# Fitting a minibinder to a PTS EIIB type-3 domain-containing protein

How do you grip a surface where hydrophobic side chains sit among charges of both signs? On this PTS EIIB type-3 domain-containing protein, the site is a helix that mixes leucine, isoleucine and methionine with lysine, arginine and acidic residues, plus a neighbouring loop. A binder has to cover the nonpolar parts while leaving each charge a partner or access to water.

Target sequence: MAKMDIVLCCAGGFSTTMLMDRIKQTIHESKALNDDDFTLKAIAADFLDQEVDHMDALIMGPQVAHKLESIKPLIEPRHIPYVIVDQDTYGKMDGATVLKQLLIAKRKADMAREAAGE

Starting minibinder, 92 residues: DFEEFLKLADGKGKRGAKRLMKKLIISFAIALIDGEGFDELAEELEEIIPVIERAGFDVSKLKELLEEYKSGKISAEEFSVEAIKEMKKLLN

Co-folded model of the target and the binder:
């Protein structure tokens, strides 16, 4: 797998750091995924326009889900896969579910690019 | 939808073969997280092997892994990890 630079837009503070750590832990414990193939960083949604040319995937926490319509014009033309983390998954800090959802979104985006000849 | 993806990639040389392998790597990773879906992935791998081979890739290791999985010589987890490793090598 080529390197995947993941941006998280969440509530911020310790809960964002904890979710990010849980996703990293899922990758680390995986036998198939290498830690070196992923980077994760959290940014405020207001700064997303400065990151879109340097990111491969987006994770949005439930507290910022209402900003999706303003974010779509940045990410959809770039075919950036994204996940909106539901409240239960976020409250549990369920890194495995988030990573699985992101990989499903990436596979779907890659298939759409192939169908479009890109 | 896999059959459509396969048809779109076939005949596009190494670029099409690499896209098929990238898709399958992600699918194997998902299956390892879920703990299921390995037989379906083995079928998908078997279907892309002729396309990858026509594109000029050496598929001998992938064929070996597939045979070992089908015969029960390796577990679904071992098969998936080794298939991902080999496809990453071919993509290099």
């Amino acid at each position: 797998m080529a390197k995947m630079d993941i941006v998280l837009c969440c509530a911020g503070g310790f809960s964002t750091t904890m979710l990010m750590d849980r996703i990293k832990q899922t990758i680390h414990e995986s036998k198939a995924l290498n830690d070196d193939d992923f980077t994760l960083k959290a940014i405020a949604a207001d700064f997303l326009d400065q990151e879109v040319d340097h990111m491969d995937a987006l994770i949005m926490g439930p507290q910022v889900a209402h900003k999706l319509e303003s974010i779509k014009p940045l990410i959809e033309p770039r075919h950036i896969p994204y996940v909106i983390v539901d409240q239960d998954t976020y409250g549990k800090m369920d890194g495995a579910t988030v990573l699985k959802q992101l990989l499903i979104a990436k596979r779907k985006a890659d298939m759409a690019r192939e169908a479009a000849g890109e | 939808d896999f059959e459509e993806f396969l048809k779109l990639a076939d005949g596009k040389g190494k670029r099409g073969a690499k896209r098929l392998m990238k898709k399958l790597i992600i699918s194997f990773a998902i299956a390892l997280i879920d703990g299921e879906g390995f037989d379906e992935l083995a079928e998908e791998l078997e279907e892309i092997i002729p396309v990858i081979e026509r594109a000029g890739f050496d598929v001998s290791k992938l064929k070996e892994l597939l045979e070992e999985y089908k015969s029960g010589k390796i577990s679904a987890e071992e098969f998936s990890v080794e298939a991902i490793k080999e496809m990453k090598k071919l993509l290099n």

All structures here are generated by modelling, and the effects on binding are predicted from them, not measured. Each candidate makes one change to the best design so far and is compared with it.

## Binder helices 1 and 2 along the target helix

The first candidate carries Ala9→Arg in binder helix 1, where the alanine has no consistent contact with the target. Predicted binding is essentially unchanged, so the starting design stays. The arginine finds no steady partner either, and binder Phe5 loses its contact with target Met111 at no evident cost.

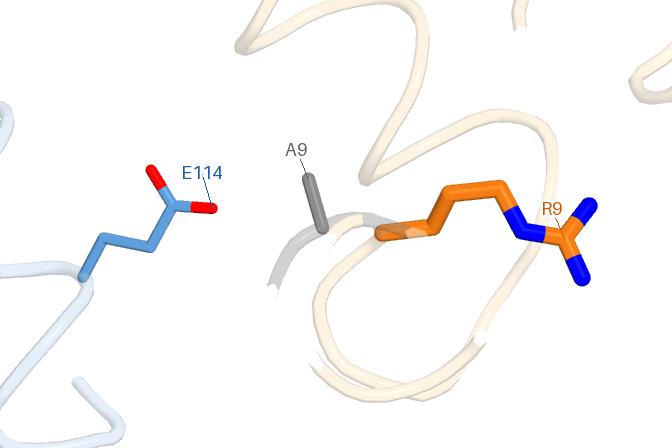
Ala9→Arg near target Glu114, with the old side chain in gray, the new one in orange and target residues in blue. The close-ups each come from a single predicted structure, whose polar contacts are dashed; the text goes by what most predictions agree on, which may be fewer bonds.

In helix 2, Ile33→Asn replaces a side chain that rests against target Leu99 and Lys100. This candidate ranks far worse and is dropped. It cannot be placed reliably on the target, so its contacts are unknown. A polar amide is probably a poor match for a leucine and the hydrocarbon stem of a lysine.

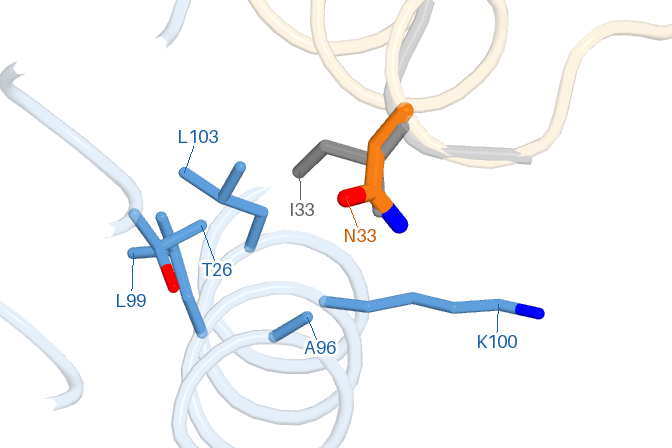
Ile33→Asn laid onto the earlier design's pose, with target Thr26, Ala96, Leu99, Lys100 and Leu103.

Binder Lys23, also in helix 2, lies against target Arg107. Lys23→Arg is predicted to stabilize the complex greatly, and it is carried forward. The new arginine still lies against Arg107 despite their like charges. Elsewhere, binder Glu4 gains contact with target Met111, and binder Lys12 forms a salt bridge with target Glu114. Flat guanidinium groups can stack on each other, which may explain the preference, though the added contacts could also contribute.

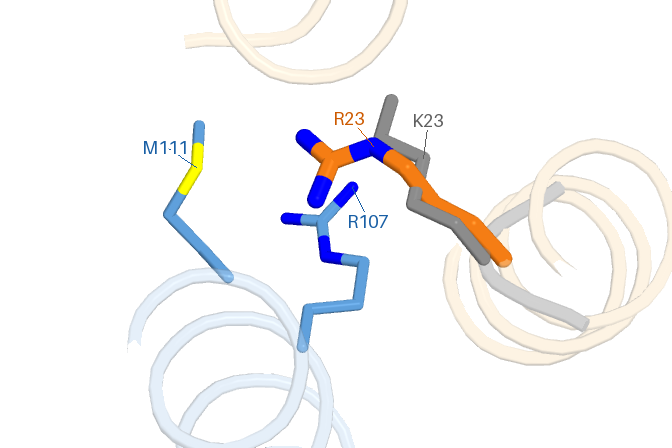
Lys23→Arg with target Arg107 and Met111.

Leu8→Tyr alters a helix 1 residue that touches target Met111, Glu114 and Ala115. The modelled interaction gets weaker, so leucine stays. Tyrosine touches Glu114 and hydrogen-bonds to its backbone, but gives up the other two residues, and the salt bridge from binder Lys12 disappears. The hydrogen bond apparently does not repay those losses.

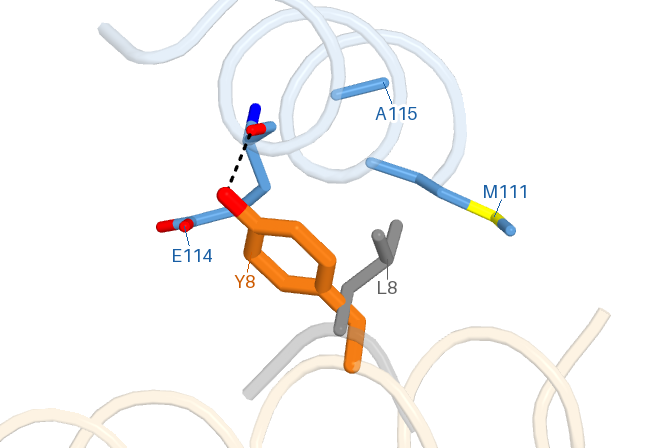
Leu8→Tyr with target Met111, Glu114 and Ala115.

Ile33→Ala returns to the isoleucine covering target Leu99 and Lys100. Predicted binding is reduced, and the change is discarded. Alanine makes no lasting contact with the target. Taken with the asparagine result, this suggests that the position needs both nonpolar character and enough bulk to reach across.

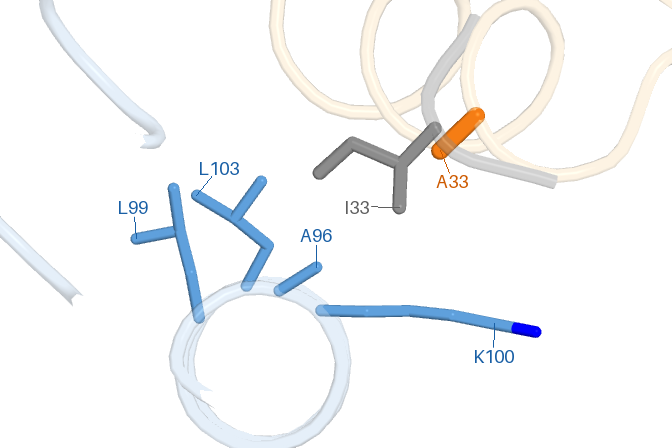
Ile33→Ala with target Ala96, Leu99, Lys100 and Leu103.

Next door, binder Asp34 leans on target Lys100 and forms a salt bridge with it. The Asp34→Asn candidate ranks worse and is set aside. Asparagine hydrogen-bonds to the lysine but cannot form the ion pair. Since the two side chains are nearly the same size, the missing charge is the likely cause.

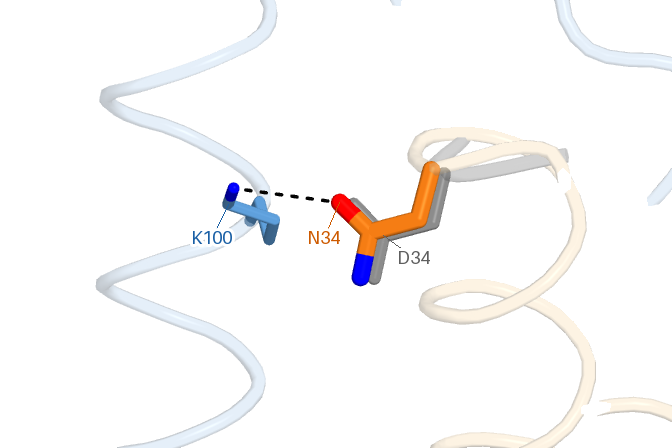
Asp34→Asn with target Lys100.

Arg19→Asn shortens a helix 2 residue that lies along target Glu114, pairs with its charge and hydrogen-bonds to the backbone of target Glu118. The ranking hardly moves, and arginine is retained. Asparagine makes just a hydrogen bond to Glu114. Perhaps that is enough because water competes for the original salt bridge and limits its value.

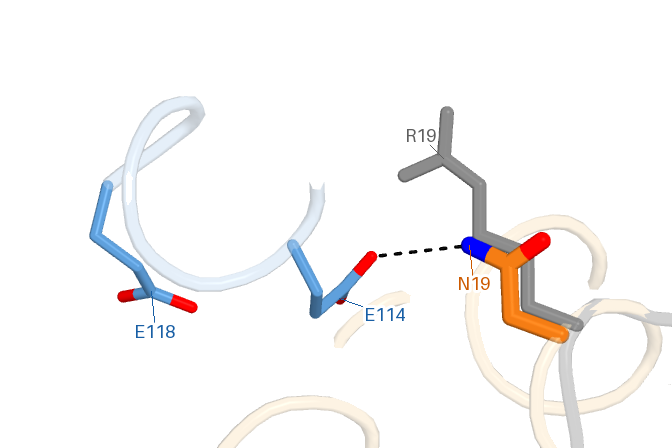
Arg19→Asn with target Glu114 and Glu118.

In helix 1, Phe5→His swaps the ring that sits against target Met111 and Glu114. Predicted binding stays about level, so the change is not adopted. Histidine keeps the Met111 contact and hydrogen-bonds to Glu114, while binder Lys12 loses its salt bridge and binder Ile30 its contact with target Arg107. The gain and losses may roughly cancel.

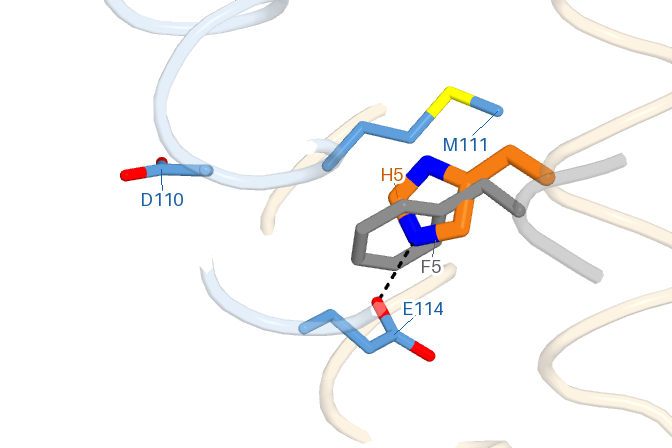
Phe5→His with target Asp110, Met111 and Glu114.

## In and around the patch facing target Arg107, Met111 and Glu114

Lys22→Glu reverses a charge at a helix 2 position with no regular target partner. Predicted binding is improved, and this becomes the best design so far. Glu22 has no regular partner either, so contacts do not explain the gain. One possibility is that it eases repulsion within a stretch of the binder rich in lysine and arginine.

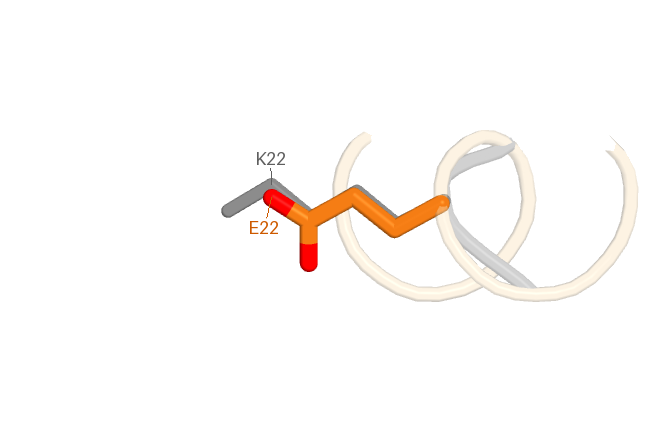
Lys22→Glu, with no target residue close enough to be drawn.

Binder Ala9 now just grazes target Glu114. Ala9→Ser is predicted to destabilize the complex severely and is rejected. Serine holds no steady contact, binder Glu4 and Phe5 both leave target Met111, and Phe5 also leaves Glu114. Binder Arg23 picks up those two target residues instead. Serine favors helices less than alanine or the arginine tolerated earlier, so it may unsettle helix 1, although the arginine was tried in a different background.

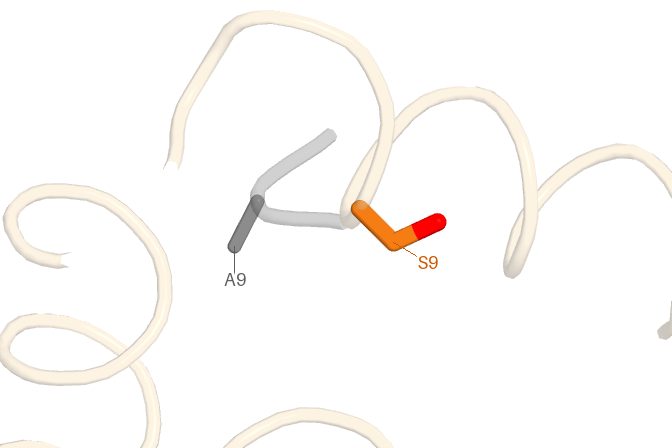
Ala9→Ser with the old binder laid onto the new pose and no target residue near enough to draw.

Asp10→Ala removes a charge from the loop after helix 1, where the aspartate does not engage the target. This candidate ranks about the same and is not kept. Alanine stays out of the interface too, which fits the lack of effect.

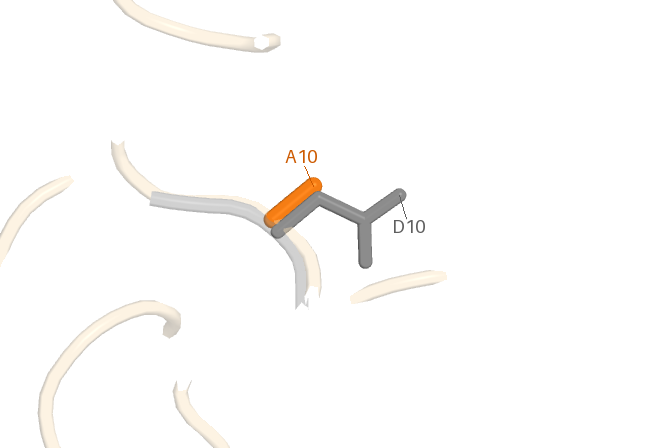
Asp10→Ala, with no target residue within drawing distance.

Arg23→Phe puts an aromatic ring in place of the arginine beside target Arg107. The modelled interaction weakens, and arginine remains. Phenylalanine touches target Arg107 and Met111. Farther off, binder Leu32 meets target Ala32, while binder Lys88 trades its hydrogen bond to the Ala32 backbone for contact with target Met1. Removing the like charge and adding packing is not enough, suggesting that arginine offers more than a flat surface, perhaps reach or better hydration.

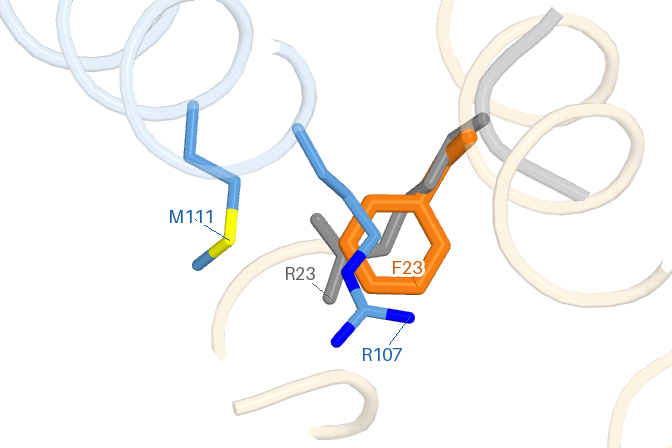
Arg23→Phe with target Arg107 and Met111.

Glu4→Lys flips the charge of a helix 1 residue touching target Met111. Predicted binding is effectively unchanged, so glutamate stays. Lysine touches the same methionine, and the contact probably relies on the methylene groups that both side chains have.

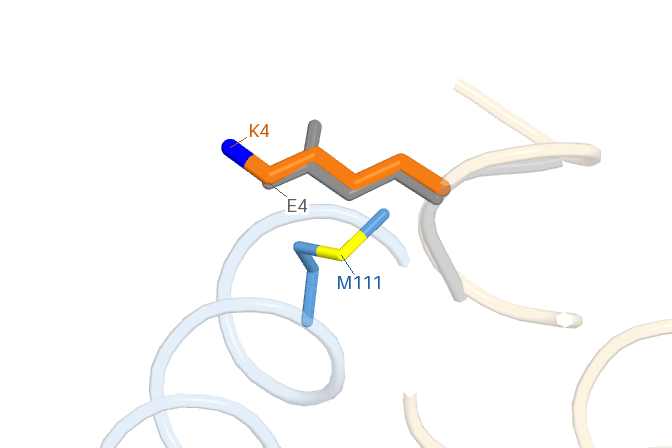
Glu4→Lys with target Met111.

Arg19→Asn comes up again, now with Glu22 in the binder. Here the arginine has its salt bridge to target Glu114 and its hydrogen bond to the backbone of target Glu118. The candidate again ranks about level and is not adopted. Asparagine hydrogen-bonds to Glu114, binder Lys12 and Glu22 bond to the backbones of target Glu114 and Ala2 respectively, and binder Ile25 reaches target Met1. These contacts may compensate, and both attempts suggest that the arginine is replaceable.

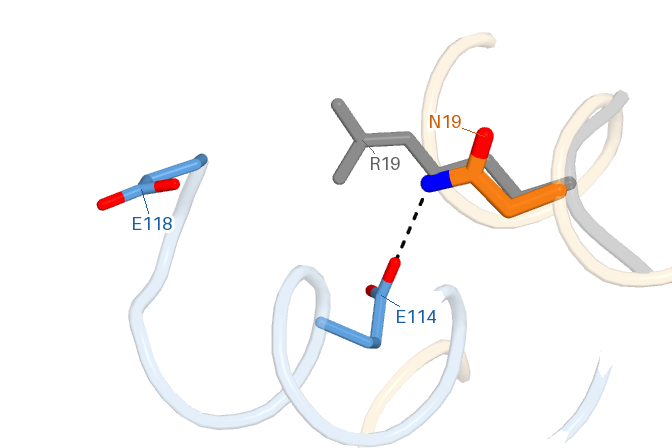
Arg19→Asn beside target Glu114 and Glu118.

## Helix 5 at the target loop, and the middle of helix 2

Ile84→Val trims a carbon from a helix 5 residue that rests on target Ala32. The change is predicted to stabilize the complex and joins the best design so far. Valine keeps the Ala32 contact. Binder Lys88 exchanges a salt bridge with target Asp37 for a hydrogen bond to target Asn34, and binder Phe5 gains contact with target Asp110. The smaller side chain may let the binder settle more comfortably against the loop.

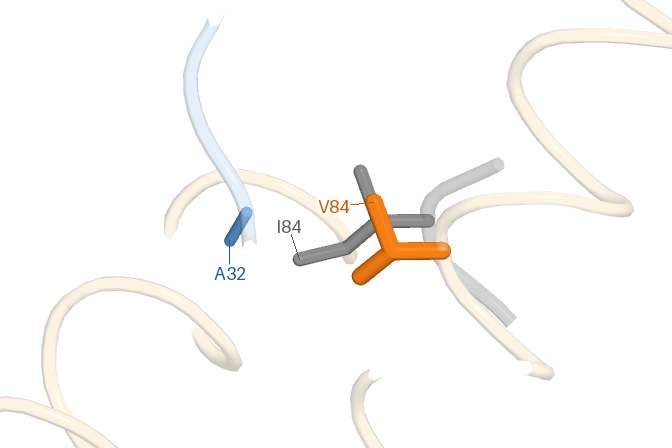
Ile84→Val with target Ala32.

Arg23→Glu reverses the charge of the binder residue lying against target Arg107. Predicted binding falls sharply, and the change is dropped. Instead of pairing with Arg107, the glutamate ends up against target Asp110, another negative charge. That repulsion and the lost arginine contact probably account for the result, so check all the neighbours before counting on a salt bridge.

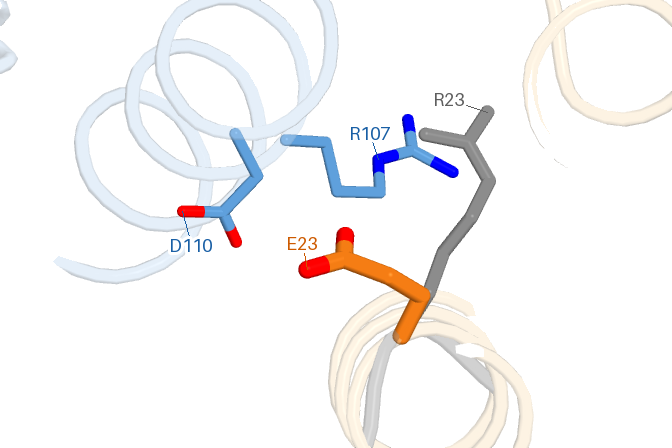
Arg23→Glu with target Arg107 and Asp110.

One turn along helix 2, Ser27→Pro replaces a serine that hydrogen-bonds to target Arg107. The modelled interaction gets much weaker, so serine stays. Proline touches Arg107 without that bond. Binder Arg23 gains contacts with target Asp110 and Glu114, while binder Glu4, Phe5 and Leu8 lose target Met111, Asp110 and Ala115 respectively. Proline lacks a backbone NH and likely distorts the helix, an effect this candidate cannot separate from the lost bond.

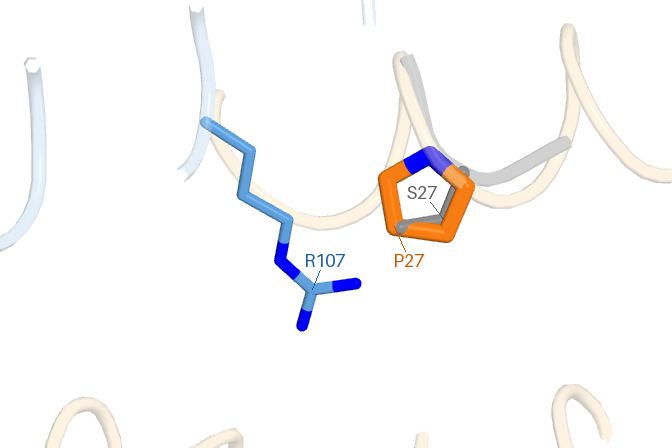
Ser27→Pro with target Arg107.

In helix 5, binder Glu77 forms a salt bridge with target Lys31. Glu77→Tyr makes no clear difference to predicted binding and is not carried forward. Tyrosine lies against the lysine, so packing plausibly substitutes for the ion pair.

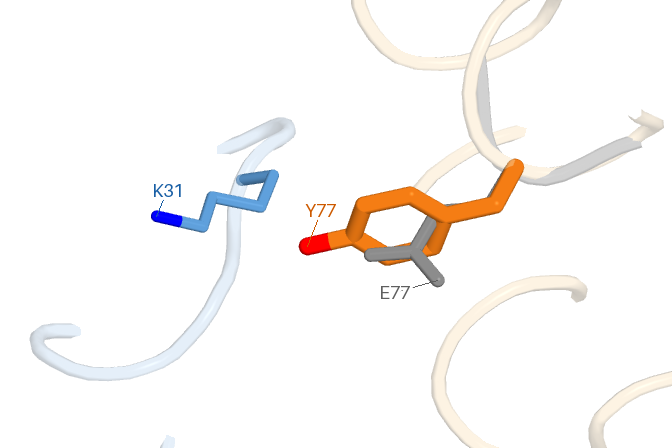
Glu77→Tyr with target Lys31.

## The whole interface

The best design overall combines Lys22→Glu, Lys23→Arg and Ile84→Val. It ranks far better than the start, and its interface is predicted with confidence.

Final sequence: DFEEFLKLADGKGKRGAKRLMERLIISFAIALIDGEGFDELAEELEEIIPVIERAGFDVSKLKELLEEYKSGKISAEEFSVEAVKEMKKLLN

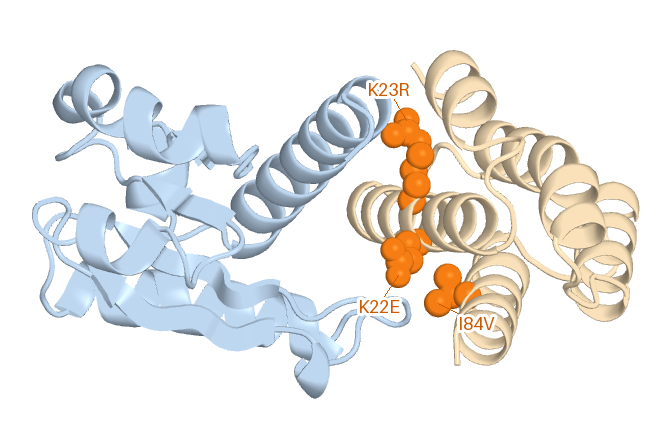
The final complex, with the target in pale blue, the binder in pale orange and the side chains that differ from the start as orange spheres.

The predictions favor a hydrophobic ridge on binder helix 2, where Ile26, Ile30 and Ile33 cover the target helix from Leu99 to Arg107. Of these, only position 33 is varied, and it prefers a bulky nonpolar side chain. Beside the ridge, they favor a negative charge at 34 for target Lys100, and arginine at 23 and serine at 27 for target Arg107. Just outside the interface, glutamate is preferred over lysine at 22.

On the flanks, the favored binder residues are leucine at 8, near target Glu114 and Ala115, and a compact valine at 84, against target Ala32. Binder positions 4, 5, 10, 19 and 77 tolerate the alternatives tried. The predictions argue against a small or polar residue at 33, a neutral amide at 34, phenylalanine or especially glutamate at 23, tyrosine at 8, and potentially helix-weakening changes such as serine at 9 or proline at 27.